# Side-chain substitutions in an antibody against a DUF4258 protein

An antibody that spans helix, loop and strand has to accommodate several kinds of chemistry at once. This site on a bacterial DUF4258 domain-containing protein placed nonpolar side chains beside charged ones and exposed backbone groups. The problem was to cover that surface without burying polar atoms that had no partner.

Target sequence: MYSAVLQRVRQKVRAGIYHLTQHAIEEMNHDDFFVEDLEHGIFSGKITERQKDLVTGEWKYVIIGNSTQKHKQIGVVLKEKHNVIIITVFWKVSK

Starting antibody variable domains: VH: QVQLVQSGAEVKKPGASVKVSCKASGYTFTDFAMHWVRQAPGQGLEWMGYIHPQKGHTKYNEKFRGKATMTSDTSASTAYMELSSLRSDDTAVYYCARLTYSPELEEYWGQGTTVTVSS VL: DIVMTQSPSTLSASVGDRVTITCKASQDIDKFYAWYQQKPGKAPKLLISDLDKLQSGVPSRFSGSGSGTEFTLTISSLQPDDFATYFCQQAFETPFTFGQGTKLEIK

Computed backbone of the complex, before any changes:
């Protein structure tokens, strides 16, 4: 699901073609969420849904991926434009 | 009108270090990693690594780990690469580049900095 | 590391010729490759990325094709401005690696 978007996102992130929003940076600092976690989530995960940004009308993609902790997953909300814009990051508890 | 302007040529003795600068203009410096690529005389191109300015995240070609140190100063829109413990086989042209693997984005290279290591 | 093997090393050709340069990757790299042109004393210039996508301002006589492990750069009708060295590069995984280059010389 959304495989073409995911492949483009992965390639851009691999090449360092991304931007962290101030909100994402604050979440990363608060939750001890590092760039390595972000990469791992994007490279191991799948796009699970898309959300409409009510302000811009643009699509956002939610990626859920693995973490090194067996009971936690990594969540990333991003837009894929010219570069990848990282909007939100979070830890998700696996079931 | 993106420009990457590198510091001038350097001549160094073995064992010294050198720090090459790459000043970016015409785009948002923190949106893209700055890559470094070297080209020894008469040789091909070698990707050395990159630094992403927002959190200082780096990726190194393992061949250059310990030899090269990449940093950036976001307030000056400038990336740096320091080479330590120089040897004669570090003689090369060193490029900074905003690389892209997307056809919708333009790629930009600095003019290159020649580093010559000789006794 | 992914090894990019480029052939030929040197190619002599005349204006108007059709020229093909080949690059082979040591593993499947999907479509994540690029072709660069470099002239003496200048930085490399990206011509083609993502299999066959021409960069803005690159003449249509340049084309790319291939799959998996083997990729070609074709110049359909060689022009004087095209005499240069050409490099392929994989962008599939770090470290990103280049072929050794093909010097295209006037015959």

All structures and outcomes described here were computed, and none was measured in an experiment. Residues are numbered sequentially along each chain, without an antibody numbering scheme. Each mutant was built from and compared with the reference, meaning the best design up to that point.

## Heavy-chain Y101→F

Heavy-chain Y101→F was predicted to boost binding greatly, and the mutant became the reference. In CDR-H3, tyrosine had rested against target Q11 and A15, whereas phenylalanine kept only A15. Heavy-chain T100 also met target I17, although heavy-chain D31 lost its packing against target H19. Removing the hydroxyl may have spared the cost of burying a polar group.

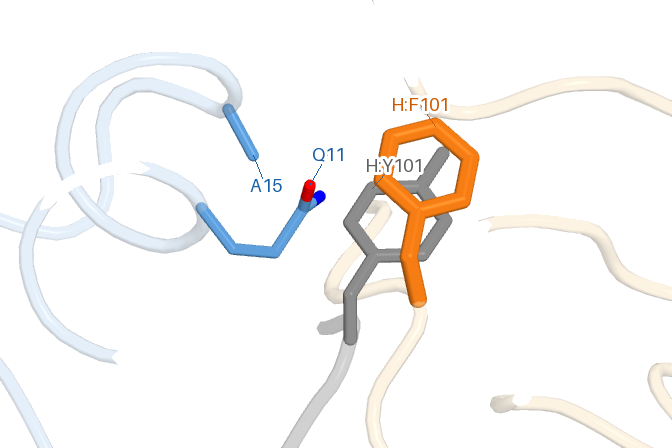
Heavy-chain Y101→F is shown with the old side chain in gray, the new one in orange, and target Q11 and A15 in blue. Here and below, any dashes link polar atoms that lie close in one sampled model; the discussion ignores those that don't recur across predictions.

## Heavy-chain Y50→F and H57→A

Together, heavy-chain Y50→F and H57→A were predicted to diminish binding, so neither CDR-H2 substitution was kept. Phenylalanine still covered target A15 and G16 but lost tyrosine's hydrogen bond to the R14 backbone. Alanine retained target V35 while giving up histidine's contact with E36 and hydrogen bond to E39. Either substitution could have been responsible.

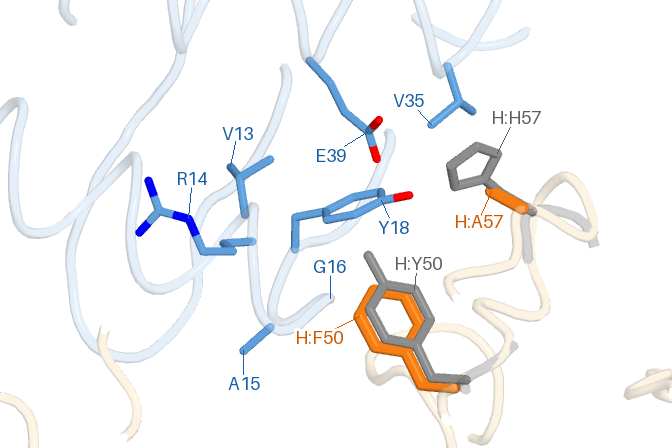
Heavy-chain Y50→F and H57→A appear beside target R14, A15, G16, V35 and E39.

## Heavy-chain H52→N

Predicted binding diminished sharply with heavy-chain H52→N, and the reference stood. Histidine in CDR-H2 had lain against target G16 and Y18 and hydrogen-bonded to the Y18 backbone. Asparagine bonded to the backbone of each but supplied no packing. The backbone hydrogen bond between heavy-chain A33 and target G16 also disappeared, and heavy-chain D31 switched from target H19 to H82. The new contacts apparently did not repay these losses.

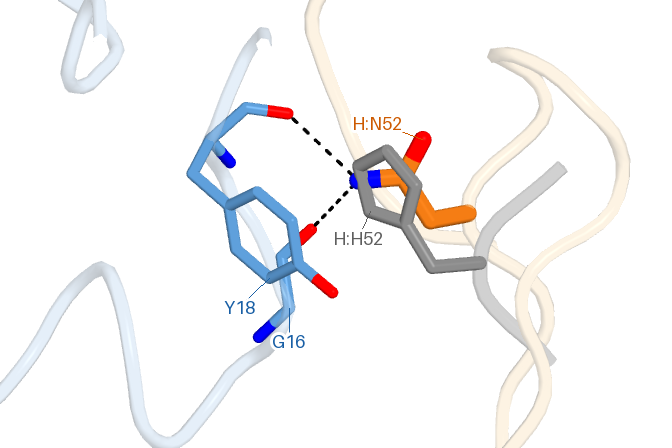
Heavy-chain H52→N is drawn with target G16 and Y18.

## Heavy-chain K55→I

Heavy-chain K55→I boosted predicted binding and was carried forward. The CDR-H2 lysine had touched target L20, M28 and V35 and hydrogen-bonded to N29, while isoleucine settled against Y18 and L20. Heavy-chain D31 and F32 gained contact with target H82, and heavy-chain H57 lost its bond to target E39. A branched hydrocarbon probably suited this nonpolar patch better than a flexible, charged side chain.

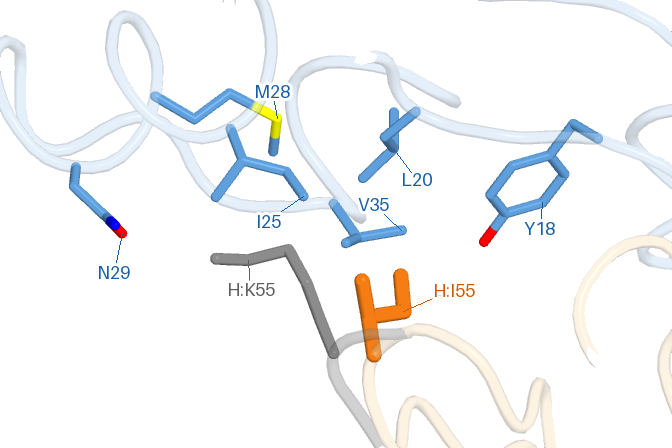
Heavy-chain K55→I is shown among target Y18, L20, M28, N29 and V35.

## Heavy-chain Q54→Y

Heavy-chain Q54→Y was predicted to diminish binding greatly and was set aside. Glutamine in CDR-H2 had contacted target H19 and L20 and hydrogen-bonded to the L20 backbone. Tyrosine instead leaned on target I25, in a helix. The ring seemed a poor replacement for an amide that could pair with the strand's backbone.

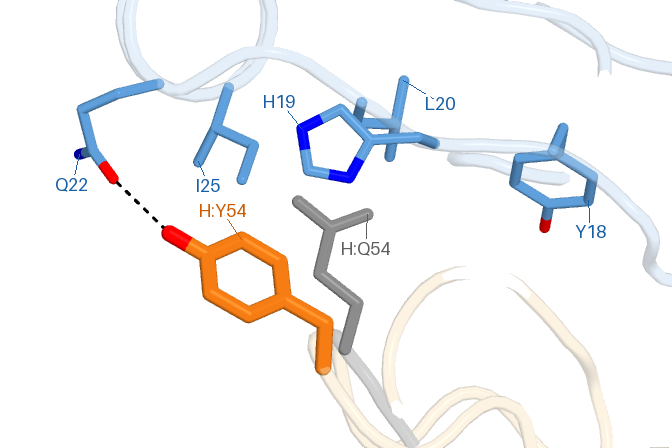
Heavy-chain Q54→Y appears with target H19, L20 and I25.

## Heavy-chain D31→T and light-chain F96→E

Combining heavy-chain D31→T with light-chain F96→E strongly diminished predicted binding, leaving the reference unchanged. In CDR-H1, aspartate's hydrogen bonds to target H82 and N83 gave way to a bond from threonine's backbone to N83. In CDR-L3, phenylalanine had rested on target R14, which glutamate only grazed. An opposite charge nearby thus did not guarantee a salt bridge, though the decline could not be assigned to either substitution alone.

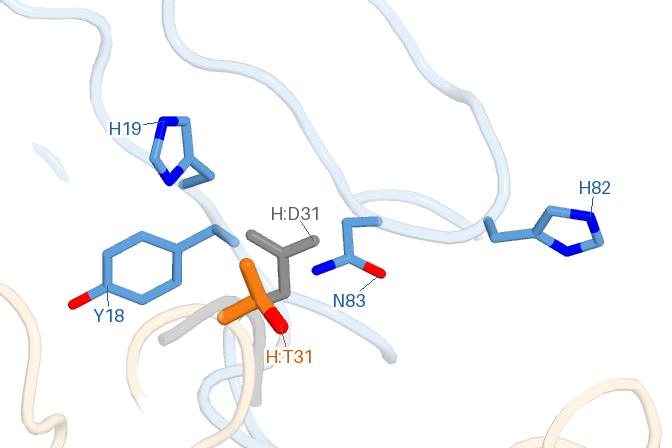
Heavy-chain D31→T is drawn near target H19, H82 and N83.

## Heavy-chain H52→N and light-chain F32→E

The mutant carrying heavy-chain H52→N and light-chain F32→E was predicted to boost binding and became the reference. Asparagine again traded histidine's packing for hydrogen bonding to the backbone of target G16 and Y18. In CDR-L1, phenylalanine had simply touched target Q11, whereas glutamate hydrogen-bonded to it and formed a salt bridge with R14. Heavy-chain E104 also gained a salt bridge with target K12.

Because asparagine alone had fared badly, the glutamate was a plausible source of the gain. However, it was never tested alone, and the reference had meanwhile acquired heavy-chain I55, so the credit remained uncertain.

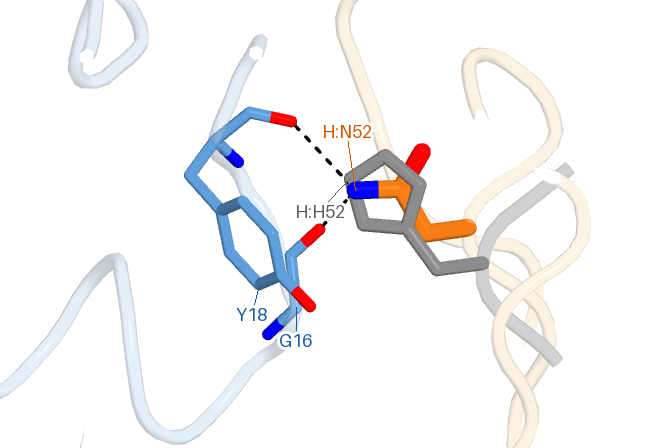
Heavy-chain H52→N is shown beside target G16 and Y18.

## Heavy-chain D31→T and L99→F

Heavy-chain D31→T with L99→F was predicted to diminish binding, and the pair was dropped. Threonine exchanged aspartate's hold on target H82 for a hydrogen bond from its own backbone to N83. In CDR-H3, leucine had only brushed target A15 and I17, and the larger phenylalanine merely skimmed I17. Neighboring heavy-chain T100 lost its contact with that residue, so either site could have contributed.

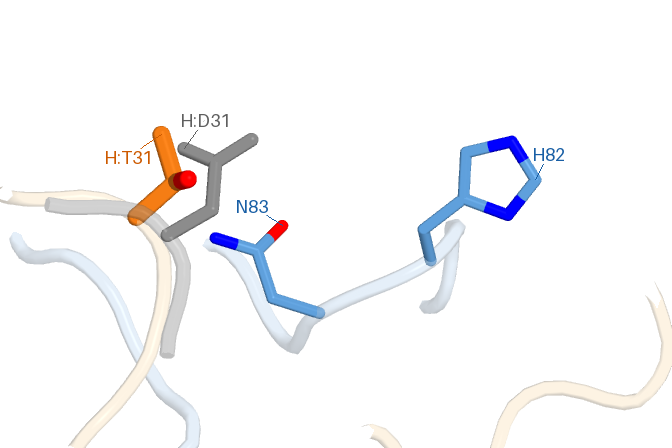
Heavy-chain D31→T appears next to target H82 and N83.

## Heavy-chain H35→M and Y50→H

Modelled binding diminished steeply when heavy-chain H35→M accompanied Y50→H, and neither was retained. The CDR-H1 histidine had touched target A15 and hydrogen-bonded to its backbone, but methionine found no lasting contact. The histidine replacing tyrosine bonded to that backbone and lay against target A15 and I17 instead of A15 and G16. The antibody shifted on the target, and heavy-chain D31 lost target H82, suggesting a disturbance beyond the substituted sites.

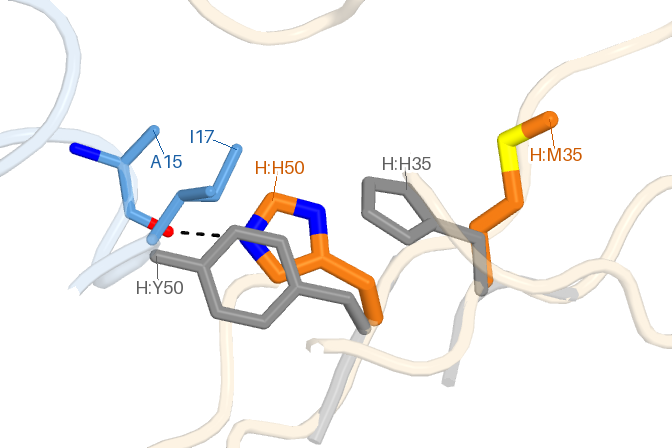
Heavy-chain H35→M and Y50→H are shown with target A15 and I17, with the old antibody superimposed on the new pose.

## Heavy-chain Y50→W

Heavy-chain Y50→W left predicted binding about the same, so tyrosine stayed. Tryptophan preserved the contacts with target A15 and G16 and added a hydrogen bond to the R14 backbone, while heavy-chain H57 regained its bond to target E39. A larger ring appeared to fit, but the contacts did not explain why these additions brought no benefit.

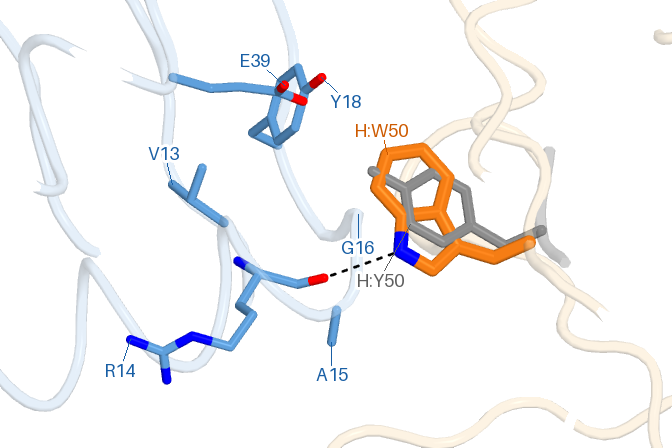
Heavy-chain Y50→W is drawn with target R14, A15, G16 and E39.

## Heavy-chain A33→V

Heavy-chain A33→V was predicted to diminish binding severely and was not kept. The CDR-H1 alanine had sat against target G16. With valine, the antibody could not be placed reliably, so its contacts were unknown. Glycine allows a very close approach, and valine's extra methyl groups probably had no room.

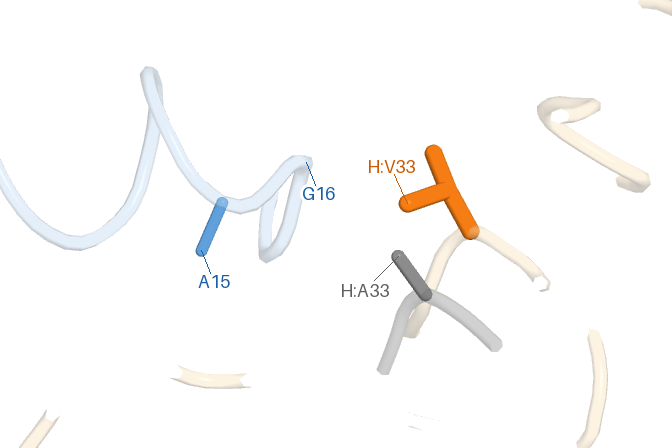
Heavy-chain A33→V appears opposite target A15 and G16.

## Heavy-chain Y50→I

With heavy-chain Y50→I, computed binding diminished greatly, and the reference held. Isoleucine scarcely reached target R14, A15 and G16, the latter two of which tyrosine had covered. Heavy-chain N52 also lost its hydrogen bonds to the target backbone, although bonds formed elsewhere. Given the tolerance for tryptophan, this position seemed to need a broad aromatic face.

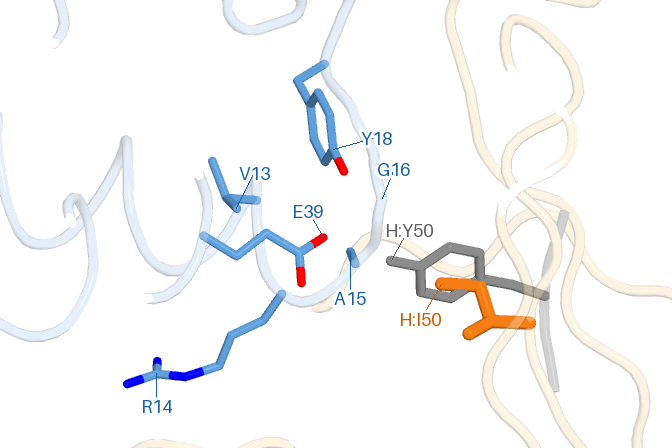
Heavy-chain Y50→I is shown near target R14, A15, G16 and Y18.

## Light-chain L51→A and E93→S

Light-chain L51→A and E93→S were predicted to leave binding essentially unchanged and were not adopted. These positions, in CDR-L2 and CDR-L3 respectively, had no persistent contact with the target before or after, which likely explained their tolerance.

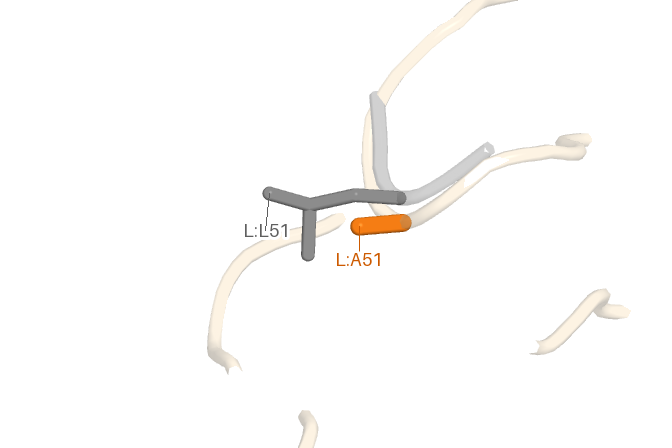
Light-chain L51→A is shown with no target residue near enough to draw.

## Heavy-chain D31→S

Heavy-chain D31→S diminished predicted binding, so aspartate remained. It had pressed against target H82 and hydrogen-bonded to it, whereas serine made only glancing contact with I17, Y18 and N83. Adjacent heavy-chain F32 lost target H82 as well. Serine, like threonine, may have lacked the reach or charge to engage that histidine.

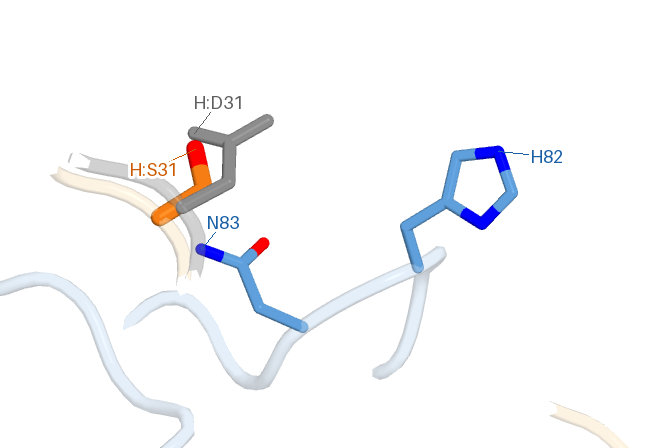
Heavy-chain D31→S is drawn beside target H82 and N83.

## Light-chain E32→D

Light-chain E32→D made little difference to predicted binding, and the reference kept glutamate. The shorter aspartate maintained the salt bridge with target R14 but lost the hydrogen bond to Q11. This suggested that the bond was dispensable as long as the charges stayed paired.

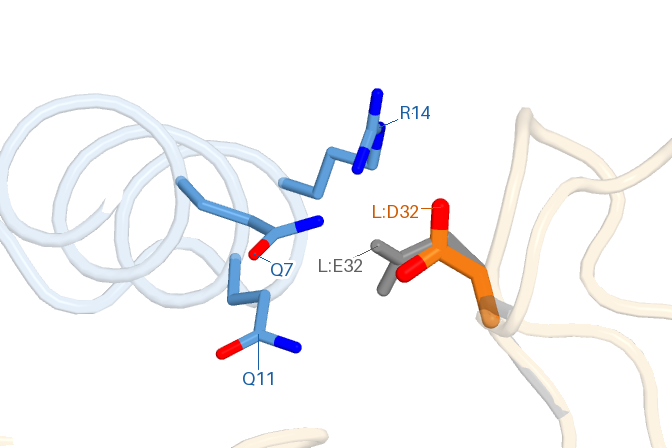
Light-chain E32→D appears with target Q7, Q11 and R14.

## The resulting design

The best design overall carried heavy-chain H52→N, K55→I and Y101→F with light-chain F32→E. Together they were predicted to boost binding greatly over the starting antibody.

Final sequence: VH: QVQLVQSGAEVKKPGASVKVSCKASGYTFTDFAMHWVRQAPGQGLEWMGYINPQIGHTKYNEKFRGKATMTSDTSASTAYMELSSLRSDDTAVYYCARLTFSPELEEYWGQGTTVTVSS VL: DIVMTQSPSTLSASVGDRVTITCKASQDIDKEYAWYQQKPGKAPKLLISDLDKLQSGVPSRFSGSGSGTEFTLTISSLQPDDFATYFCQQAFETPFTFGQGTKLEIK

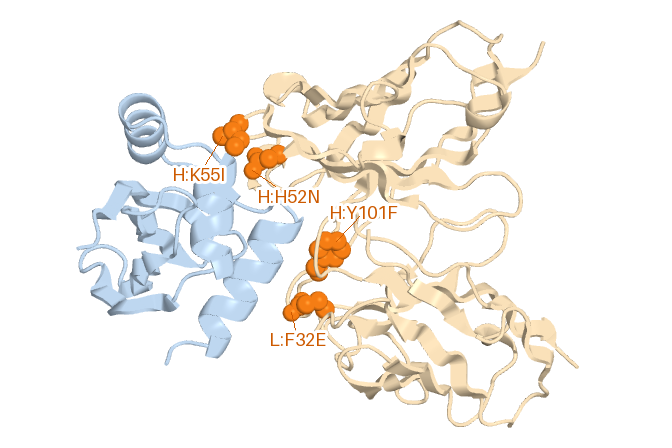
The whole final complex is shown with the target in pale blue, the antibody in pale orange, and side chains that differ from the start as orange spheres.

## What this target wanted from a binder

The predictions favored a close fit around target A15 and G16. On the heavy chain, that meant a small alanine at 33, tyrosine or tryptophan at 50, and phenylalanine over tyrosine at 101, with H35 bonding to the target backbone. Along the target strand from Y18 to L20, they favored nonpolar heavy-chain I55 beside the hydrogen-bonding amide of heavy-chain Q54. Heavy-chain N52 was favored only in a design that also held heavy-chain I55 and light-chain E32.

Around that core, the preferred models paired heavy-chain D31 with target H82 and an acid of either length at light-chain 32 with target R14, against which light-chain F96 also rested. Heavy-chain K59 and E104 formed salt bridges with target E39 and K12, though neither was varied.

The predictions argued against valine at heavy-chain 33, isoleucine at heavy-chain 50, tyrosine at heavy-chain 54 and small hydroxyl side chains at heavy-chain 31. Replacing heavy-chain H35, heavy-chain H57 or light-chain F96 also looked risky, although that evidence came only from paired substitutions.